# Nanobody edits at a Rieske domain surface

A tryptophan, set in a loop between a proline and a histidine, was the landmark of this site on a Rieske 2Fe-2S domain-containing protein. The binder was a nanobody (VHH), numbered here sequentially rather than by an antibody scheme. All structures and binding outcomes below came from computational prediction, not measurement.

Target sequence: MAQWYRVASVGDVGEGAAIAVKAGFAQIALYKSSGQFYAIDGVCAHKGGPMGEGFVQDGCATCPWHGWQYDLQTGACATTPGVKLKSYAVKVEGNEVFVEV

Starting binder: QVQLVESGGGLVQPGGSLRLSCAASGFIIKNGHTSWVRQAPGEGFEWVSSIGPDNETYDGDSAKGRFTTSRDDAKNTLYLQMSNLQPEDTGVYYCATTDKTGGLRRRTSWGQGTQVTVSS

Modelled complex:
Amino acid sequence: MAQWYRVASVGDVGEGAAIAVKAGFAQIALYKSSGQFYAIDGVCAHKGGPMGEGFVQDGCATCPWHGWQYDLQTGACATTPGVKLKSYAVKVEGNEVFVEV
Amino acid sequence: QVQLVESGGGLVQPGGSLRLSCAASGFIIKNGHTSWVRQAPGEGFEWVSSIGPDNETYDGDSAKGRFTTSRDDAKNTLYLQMSNLQPEDTGVYYCATTDKTGGLRRRTSWGQGTQVTVSS
Repeated sequence: MAQWYRVASVGDVGEGAAIAVKAGFAQIALYKSSGQFYAIDGVCAHKGGPMGEGFVQDGCATCPWHGWQYDLQTGACATTPGVKLKSYAVKVEGNEVFVEV
Repeated sequence: QVQLVESGGGLVQPGGSLRLSCAASGFIIKNGHTSWVRQAPGEGFEWVSSIGPDNETYDGDSAKGRFTTSRDDAKNTLYLQMSNLQPEDTGVYYCATTDKTGGLRRRTSWGQGTQVTVSS
């Protein structure tokens, strides 16, 4: 069953940056881009690189290991079409960021 | 404490070359993944290249054919040899590393950056 998890404060992620967070058992990368937050799977589909230690490049979540890029909204891999990371709904209430898992 | 110190930046004319260094301390650079990342003025980050524990290098589109990433394990230092530099390569160049295997367990350590300016 889906649940909302508080994962961060609004100020924890800078523009174009990422942090690693947990929502229940899910390992998630949380990004801020153009003032909005996005959440995708925290483990890169390539070789398991840490997405939450990466950043936003050209509107994509970018893995710091090999530069694989994923659409922030959908998780679709721009680097290798047909590959996708799960994306998660995000909401902000007050100063808190929540992710639905 | 993990520290990364970039050096070797400077002012260079279009077509020129620079070699950047990233000296690491507080961890052994060959045991993890280390990347070059750059940021042009007013722009977001761009992944330039990386090297992993298997000594394989990976290049971003902007680096292919022009930049070579290497590592000197005895000096615990990462290098970026840049050639045929163009004004679009102007920015602050950072090295960044994780000191463990993959996953979401560690913060990336970043250096303070070294400025590269390509201008006539």

Initially, binder His33 lay against target Trp65, while binder Ser35, Ser50 and Thr108 hydrogen-bonded to the backbone of target Pro64, Trp65 and Glu53, respectively. The binder's framework covered target Phe55. Each mutant was built on, and compared with, the best design so far, called the baseline.

## p.Ser50Asp and p.Tyr58Arg

With p.Ser50Asp and p.Tyr58Arg, the binder was predicted to bind less readily. In CDR2, Ser50 had bonded to the target's Trp65 backbone and Tyr58 had rested against target His66. The mutant gave no reliable pose, and neither new charge could be singled out.

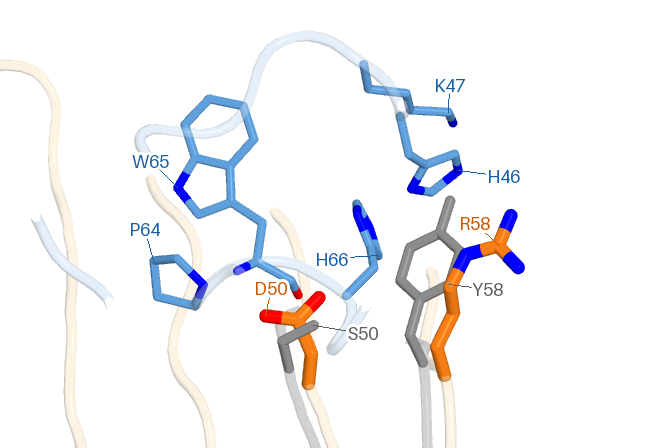
Edits p.Ser50Asp and p.Tyr58Arg near target Trp65 and His66, with old side chains gray, new ones orange and target residues blue. Here and below, any dashes link polar atoms that lie close in one sampled model; the text counts only contacts that most of the models share.

## p.Thr101Ser

The p.Thr101Ser mutant kept its predicted affinity. Thr101 in CDR3 had only grazed target Trp65, and serine made no lasting contact, so that touch seemed dispensable.

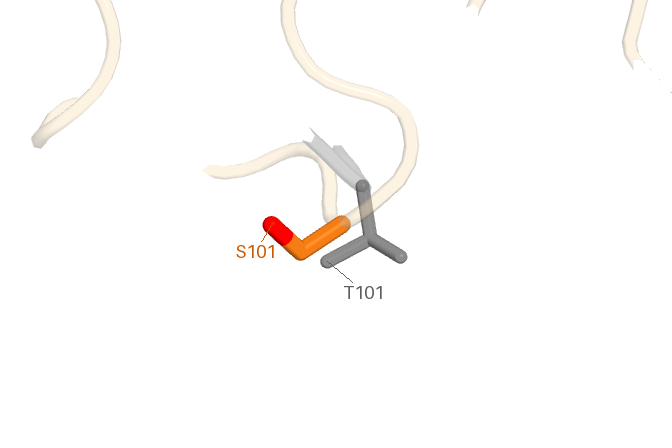
Edit p.Thr101Ser, with no target residue near enough to draw.

## p.Thr34Ser

Introducing p.Thr34Ser was neutral for modelled binding. Neither side chain at this CDR1 position engaged the target steadily. The pose moved and binder Thr108 lost its bond to target Glu53, without evident cost.

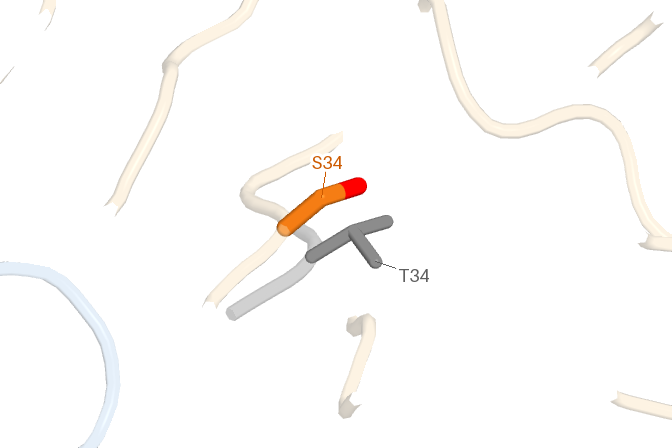
Edit p.Thr34Ser, with no target residue in drawing range.

## p.Ser50Glu

For p.Ser50Glu, the computed verdict was destabilizing for binding. The serine's hydrogen bond gave way to an uncertain pose. A longer, charged side chain probably fitted poorly so near the target's Trp65 backbone.

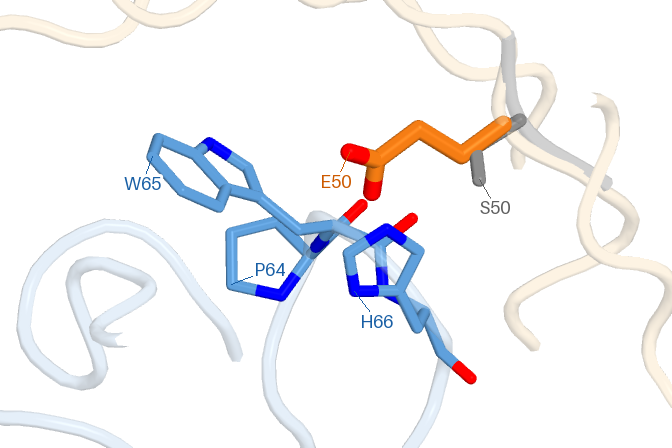
Edit p.Ser50Glu, laid onto the baseline pose beside target Pro64, Trp65 and His66.

## p.Arg105His

The edit p.Arg105His left predicted binding about as potent as before. This CDR3 position traded a glancing contact with target Glu53 for equally faint ones with target Val7, Ala20 and Val21. The starting design remained the baseline.

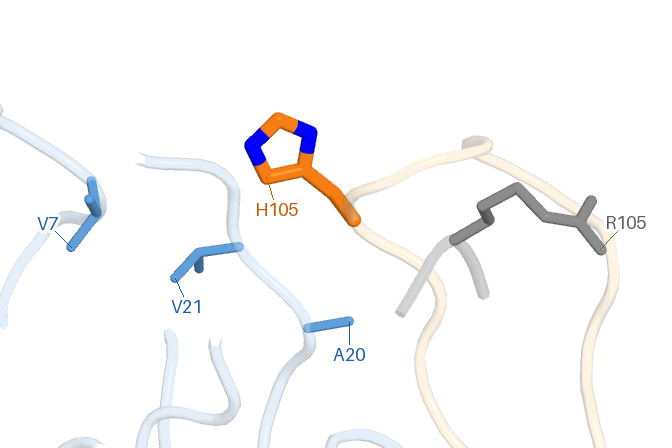
Edit p.Arg105His near target Val7, Ala20 and Val21, with the earlier binder laid onto the new pose.

## p.Arg106Trp and p.Thr108Asn

Together, p.Arg106Trp and p.Thr108Asn in CDR3 favored predicted binding. Arg106 had merely brushed target Glu53, whereas in a shifted pose the tryptophan lay against target Pro50, Glu53 and Trp65. Asn108 kept the threonine's bond to the Glu53 backbone and also nestled against that residue. Broader surface contact was a plausible reason, though this mutant could not divide the credit. Both edits entered the baseline.

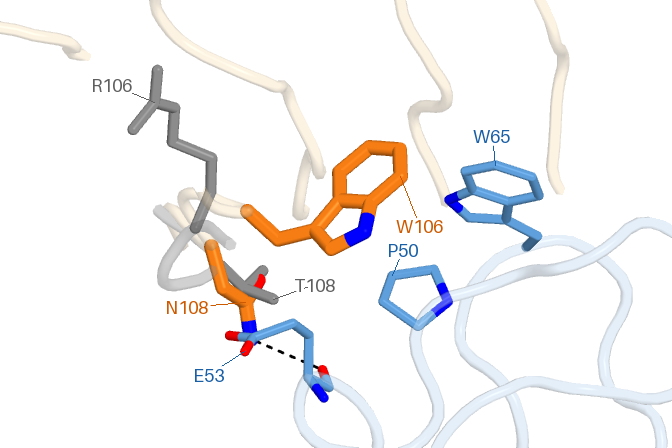
Edits p.Arg106Trp and p.Thr108Asn beside target Pro50, Glu53 and Trp65.

## p.His33Val and p.Asn108His

Carrying p.His33Val and p.Asn108His, the binder was expected to bind far less readily. His33 in CDR1 had met target Trp65, and Asn108 had held target Glu53. No trustworthy pose emerged, and either edit could have been responsible.

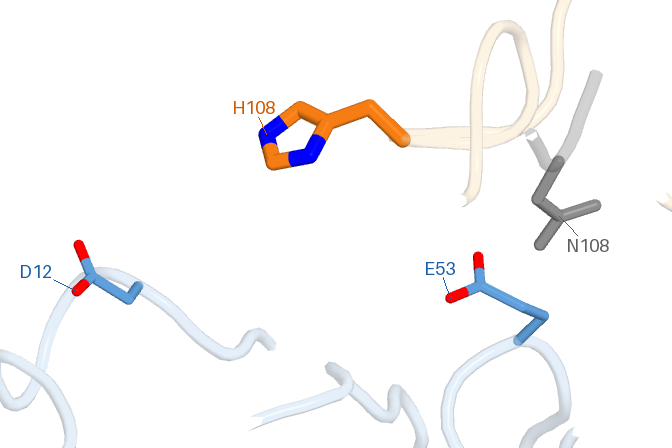
Edit p.Asn108His, laid onto the baseline pose near target Asp12 and Glu53.

## p.Ser35Phe and p.Ser50Val

The mutant with p.Ser35Phe and p.Ser50Val lost predicted affinity. Both serines exchanged hydrogen bonds for nonpolar contact, Phe35 with target Pro64 and Val50 with target Trp65. Binder Trp47 gained contact and a backbone-directed bond with Pro64, but this did not compensate. Added bulk at either position may have crowded the loop.

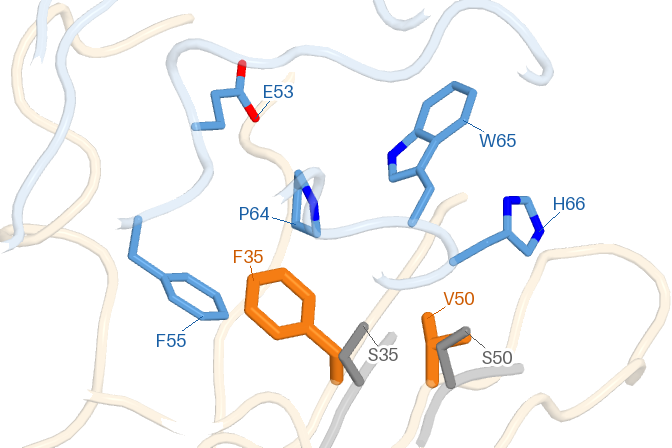
Edits p.Ser35Phe and p.Ser50Val near target Phe55, Pro64 and Trp65.

## p.Trp106Met

Introducing p.Trp106Met was a setback for modelled binding. Methionine held none of the ring's contacts with target Pro50, Glu53 and Trp65. The pose shifted, and binder Asn108 also let go of Glu53. The broad, rigid indole apparently anchored CDR3 as a flexible chain could not.

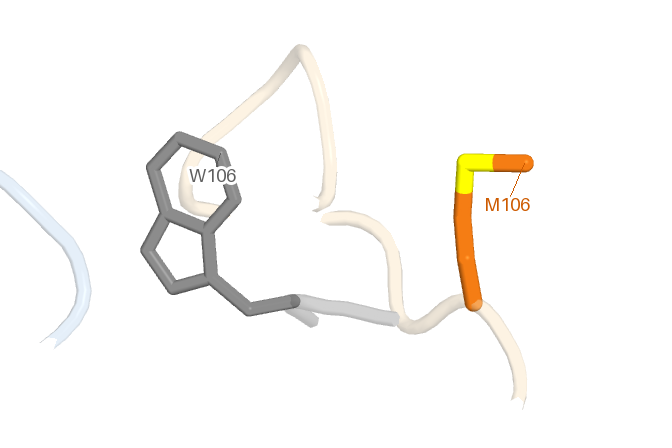
Edit p.Trp106Met, with the earlier binder laid onto the new pose and no target residue close enough to draw.

## p.Leu104Asp

The computed verdict on p.Leu104Asp was stabilizing for binding. Leu104 in CDR3 had found no steady partner, whereas aspartate sat against target Gln27 and hydrogen-bonded to it. A carboxylate can accept a bond from a glutamine amide, which leucine cannot. The edit joined the baseline.

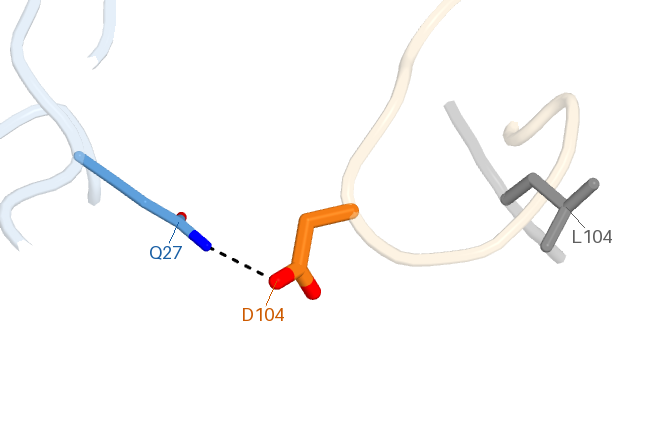
Edit p.Leu104Asp beside target Gln27, with the earlier binder laid onto the new pose.

## p.Asp104Gly

The edit p.Asp104Gly made the binder less potent in the prediction. Removing the side chain removed the contact with target Gln27, suggesting that the aspartate itself had helped, beyond simply displacing leucine.

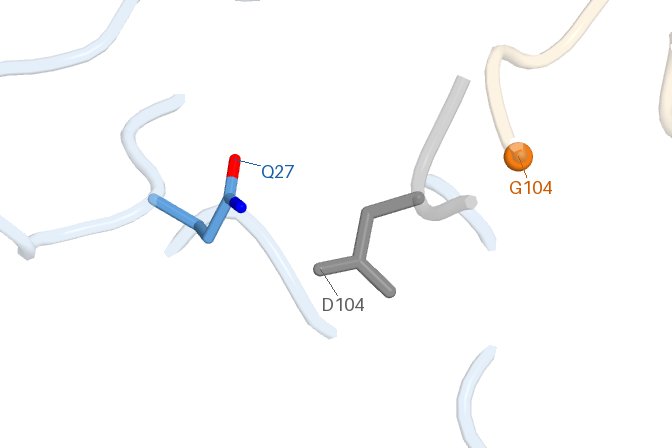
Edit p.Asp104Gly near target Gln27.

## p.Ser35Glu

In CDR1, p.Ser35Glu strongly disfavored predicted binding, and the pose became unreliable. Serine had bonded to the backbone of target Pro64. Glutamate is longer and normally cannot donate a hydrogen bond to a carbonyl, so both size and charge may have hurt.

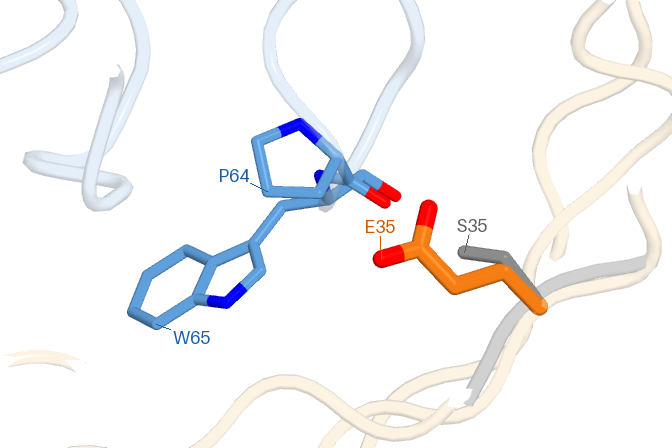
Edit p.Ser35Glu, laid onto the baseline pose beside target Pro64 and Trp65.

## p.Tyr58Arg

With p.Tyr58Arg alone, the binder was predicted to bind much less readily. In this baseline, Tyr58 had leaned on target His46 and His66, but the mutant found no dependable pose. Losing the ring probably mattered, and a positive charge near target Lys47 may have added to the cost.

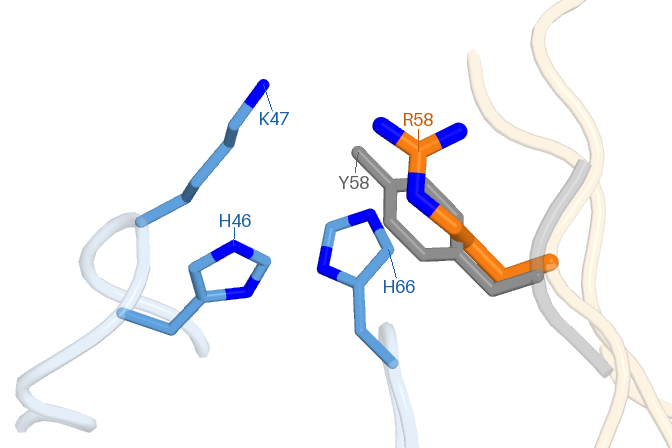
Edit p.Tyr58Arg near target His46, Lys47 and His66.

## p.His33Phe and p.Asp104Gly

The mutant combining p.His33Phe and p.Asp104Gly lost much predicted affinity. Phe33 kept the histidine's contact with target Trp65 and reached target His66, while Gly104 again lost target Gln27. Binder Ser50 and Asn108 gained hydrogen bonds. The drop exceeded that for glycine alone, hinting that phenylalanine added a penalty the contacts did not explain.

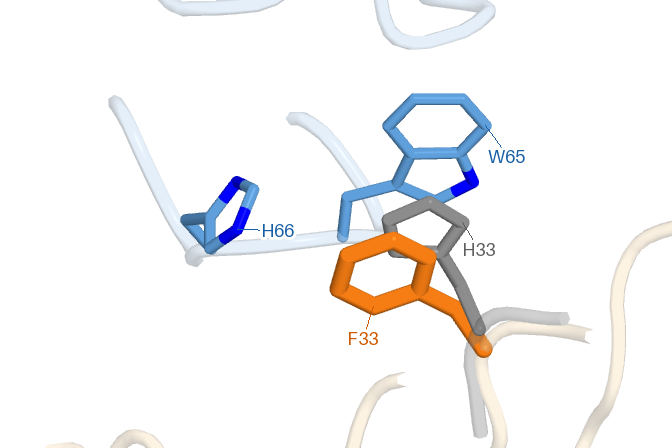
Edit p.His33Phe beside target Trp65 and His66.

## p.Tyr58Asp

Introducing p.Tyr58Asp set modelled binding back. Aspartate still met target His66 but no longer reached target His46. Since both charges had now fared poorly here, the aromatic ring spanning the histidines seemed to be what counted.

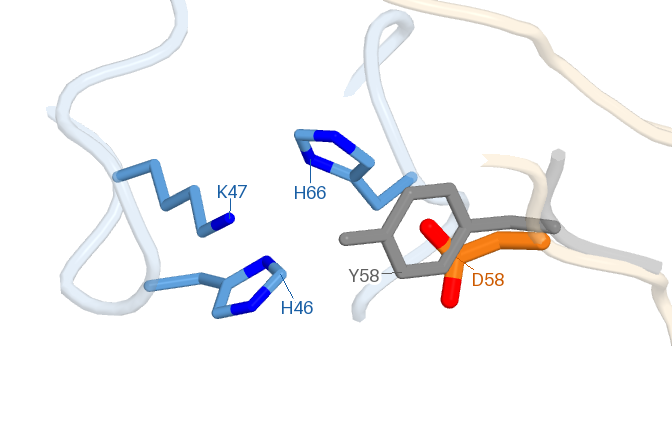
Edit p.Tyr58Asp near target His46, Lys47 and His66.

## p.Ser35Arg and p.Tyr58Gln

The pair p.Ser35Arg and p.Tyr58Gln was computed to destabilize binding. Arg35 preserved the bond to the target's Pro64 backbone and pressed against that residue, while Gln58 kept target His66 but lost His46. Binder Trp47 picked up target Thr62, and binder Thr98 lost a hydrogen bond to target Trp65. The two edits' effects could not be separated.

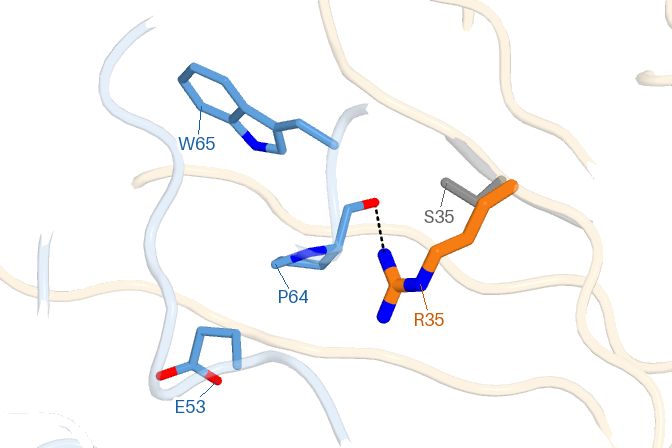
Edit p.Ser35Arg near target Glu53, Pro64 and Trp65.

## p.Ser50Ala

The edit p.Ser50Ala made predicted binding more potent. Alanine gave up the bond to the target's Trp65 backbone and only skimmed that residue. However, binder Trp47 now lay against Trp65 and bonded to the target's Pro64 backbone, while binder Asp104 swapped its hydrogen bond with target Gln27 for a salt bridge with target Lys22. The smaller side chain may have let the surfaces settle together. This mutant became the baseline.

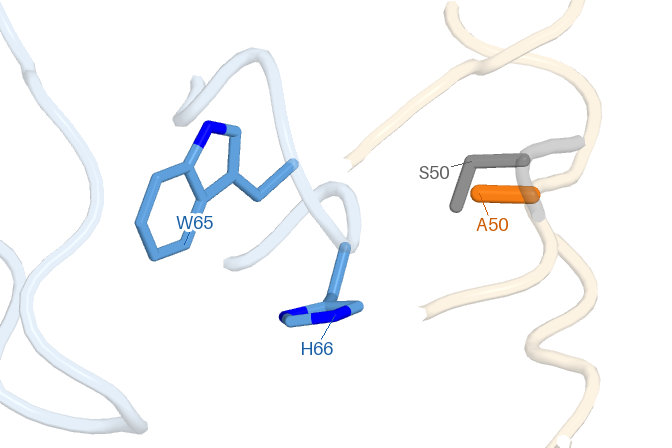
Edit p.Ser50Ala beside target Trp65 and His66.

## p.Asp54Ser and p.Tyr58Lys

Within CDR2, p.Asp54Ser and p.Tyr58Lys together heavily disfavored predicted binding. Asp54 had formed a salt bridge with target Lys47, and Tyr58 had hydrogen-bonded to that lysine while resting against target His46 and His66. No credible pose remained. Removing an acid and adding a base near Lys47 could each have contributed.

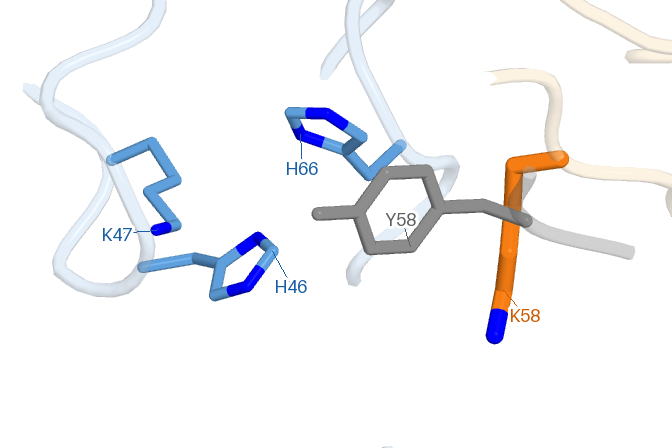
Edit p.Tyr58Lys near target His46, Lys47 and His66.

## p.Ala50Thr

With p.Ala50Thr, the binder was expected to bind far less readily. Threonine restored the bond to the target's Trp65 backbone and made fuller contact there. Yet binder Trp47 lost its hold on target Pro64 and Trp65, and binder Tyr58 lost target His46. The branched side chain seemingly gained locally at its neighbors' expense.

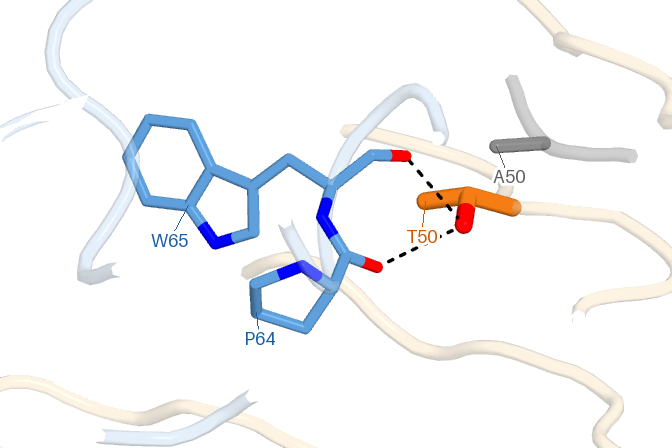
Edit p.Ala50Thr beside target Pro64 and Trp65.

## The resulting design

The best design carried p.Ser50Ala, p.Leu104Asp, p.Arg106Trp and p.Thr108Asn. Its predicted binding was far better than the starting binder's, and its interface was modelled with confidence.

Final binder: QVQLVESGGGLVQPGGSLRLSCAASGFIIKNGHTSWVRQAPGEGFEWVSAIGPDNETYDGDSAKGRFTTSRDDAKNTLYLQMSNLQPEDTGVYYCATTDKTGGDRWRNSWGQGTQVTVSS

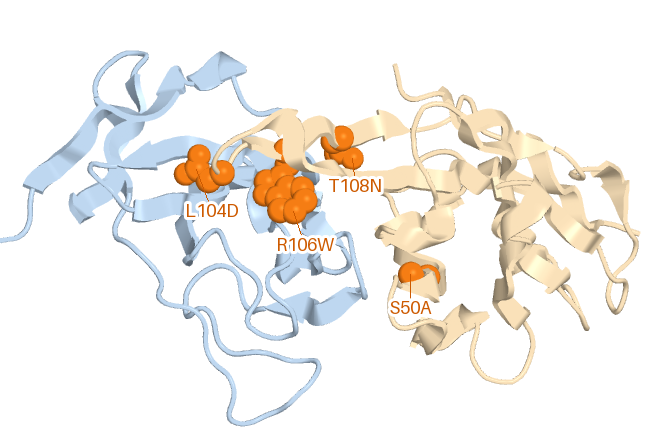
The whole final complex, with the target pale blue, the binder pale orange and side chains differing from the start as orange spheres.

## What the predictions favored

The predictions favored aromatic side chains around the target's Trp65 loop: binder Trp106 across target Pro50, Glu53 and Trp65, and binder Tyr58 against target His46 and His66. Close to that loop's backbone they favored small residues, alanine at binder position 50 and serine at 35. Binder Asp104 paired with target Lys22 beside Gln27, and binder Asp54 with target Lys47, although Asp54 was never edited alone. Neither were binder His33, against Trp65, and Asn108, against Glu53.

Binder Val37, Phe45, Trp47 and Trp110 covered target Phe55, Glu46 of the binder met target Gln57, and binder Thr98 bonded to target Trp65. These positions went untested. Binder positions 34, 101 and 105 tolerated the edits tried.

The changes to avoid, on these predictions, were bulk or charge at binder positions 35 and 50, loss of the rings at 58 and 106, and removal of the acid at 104.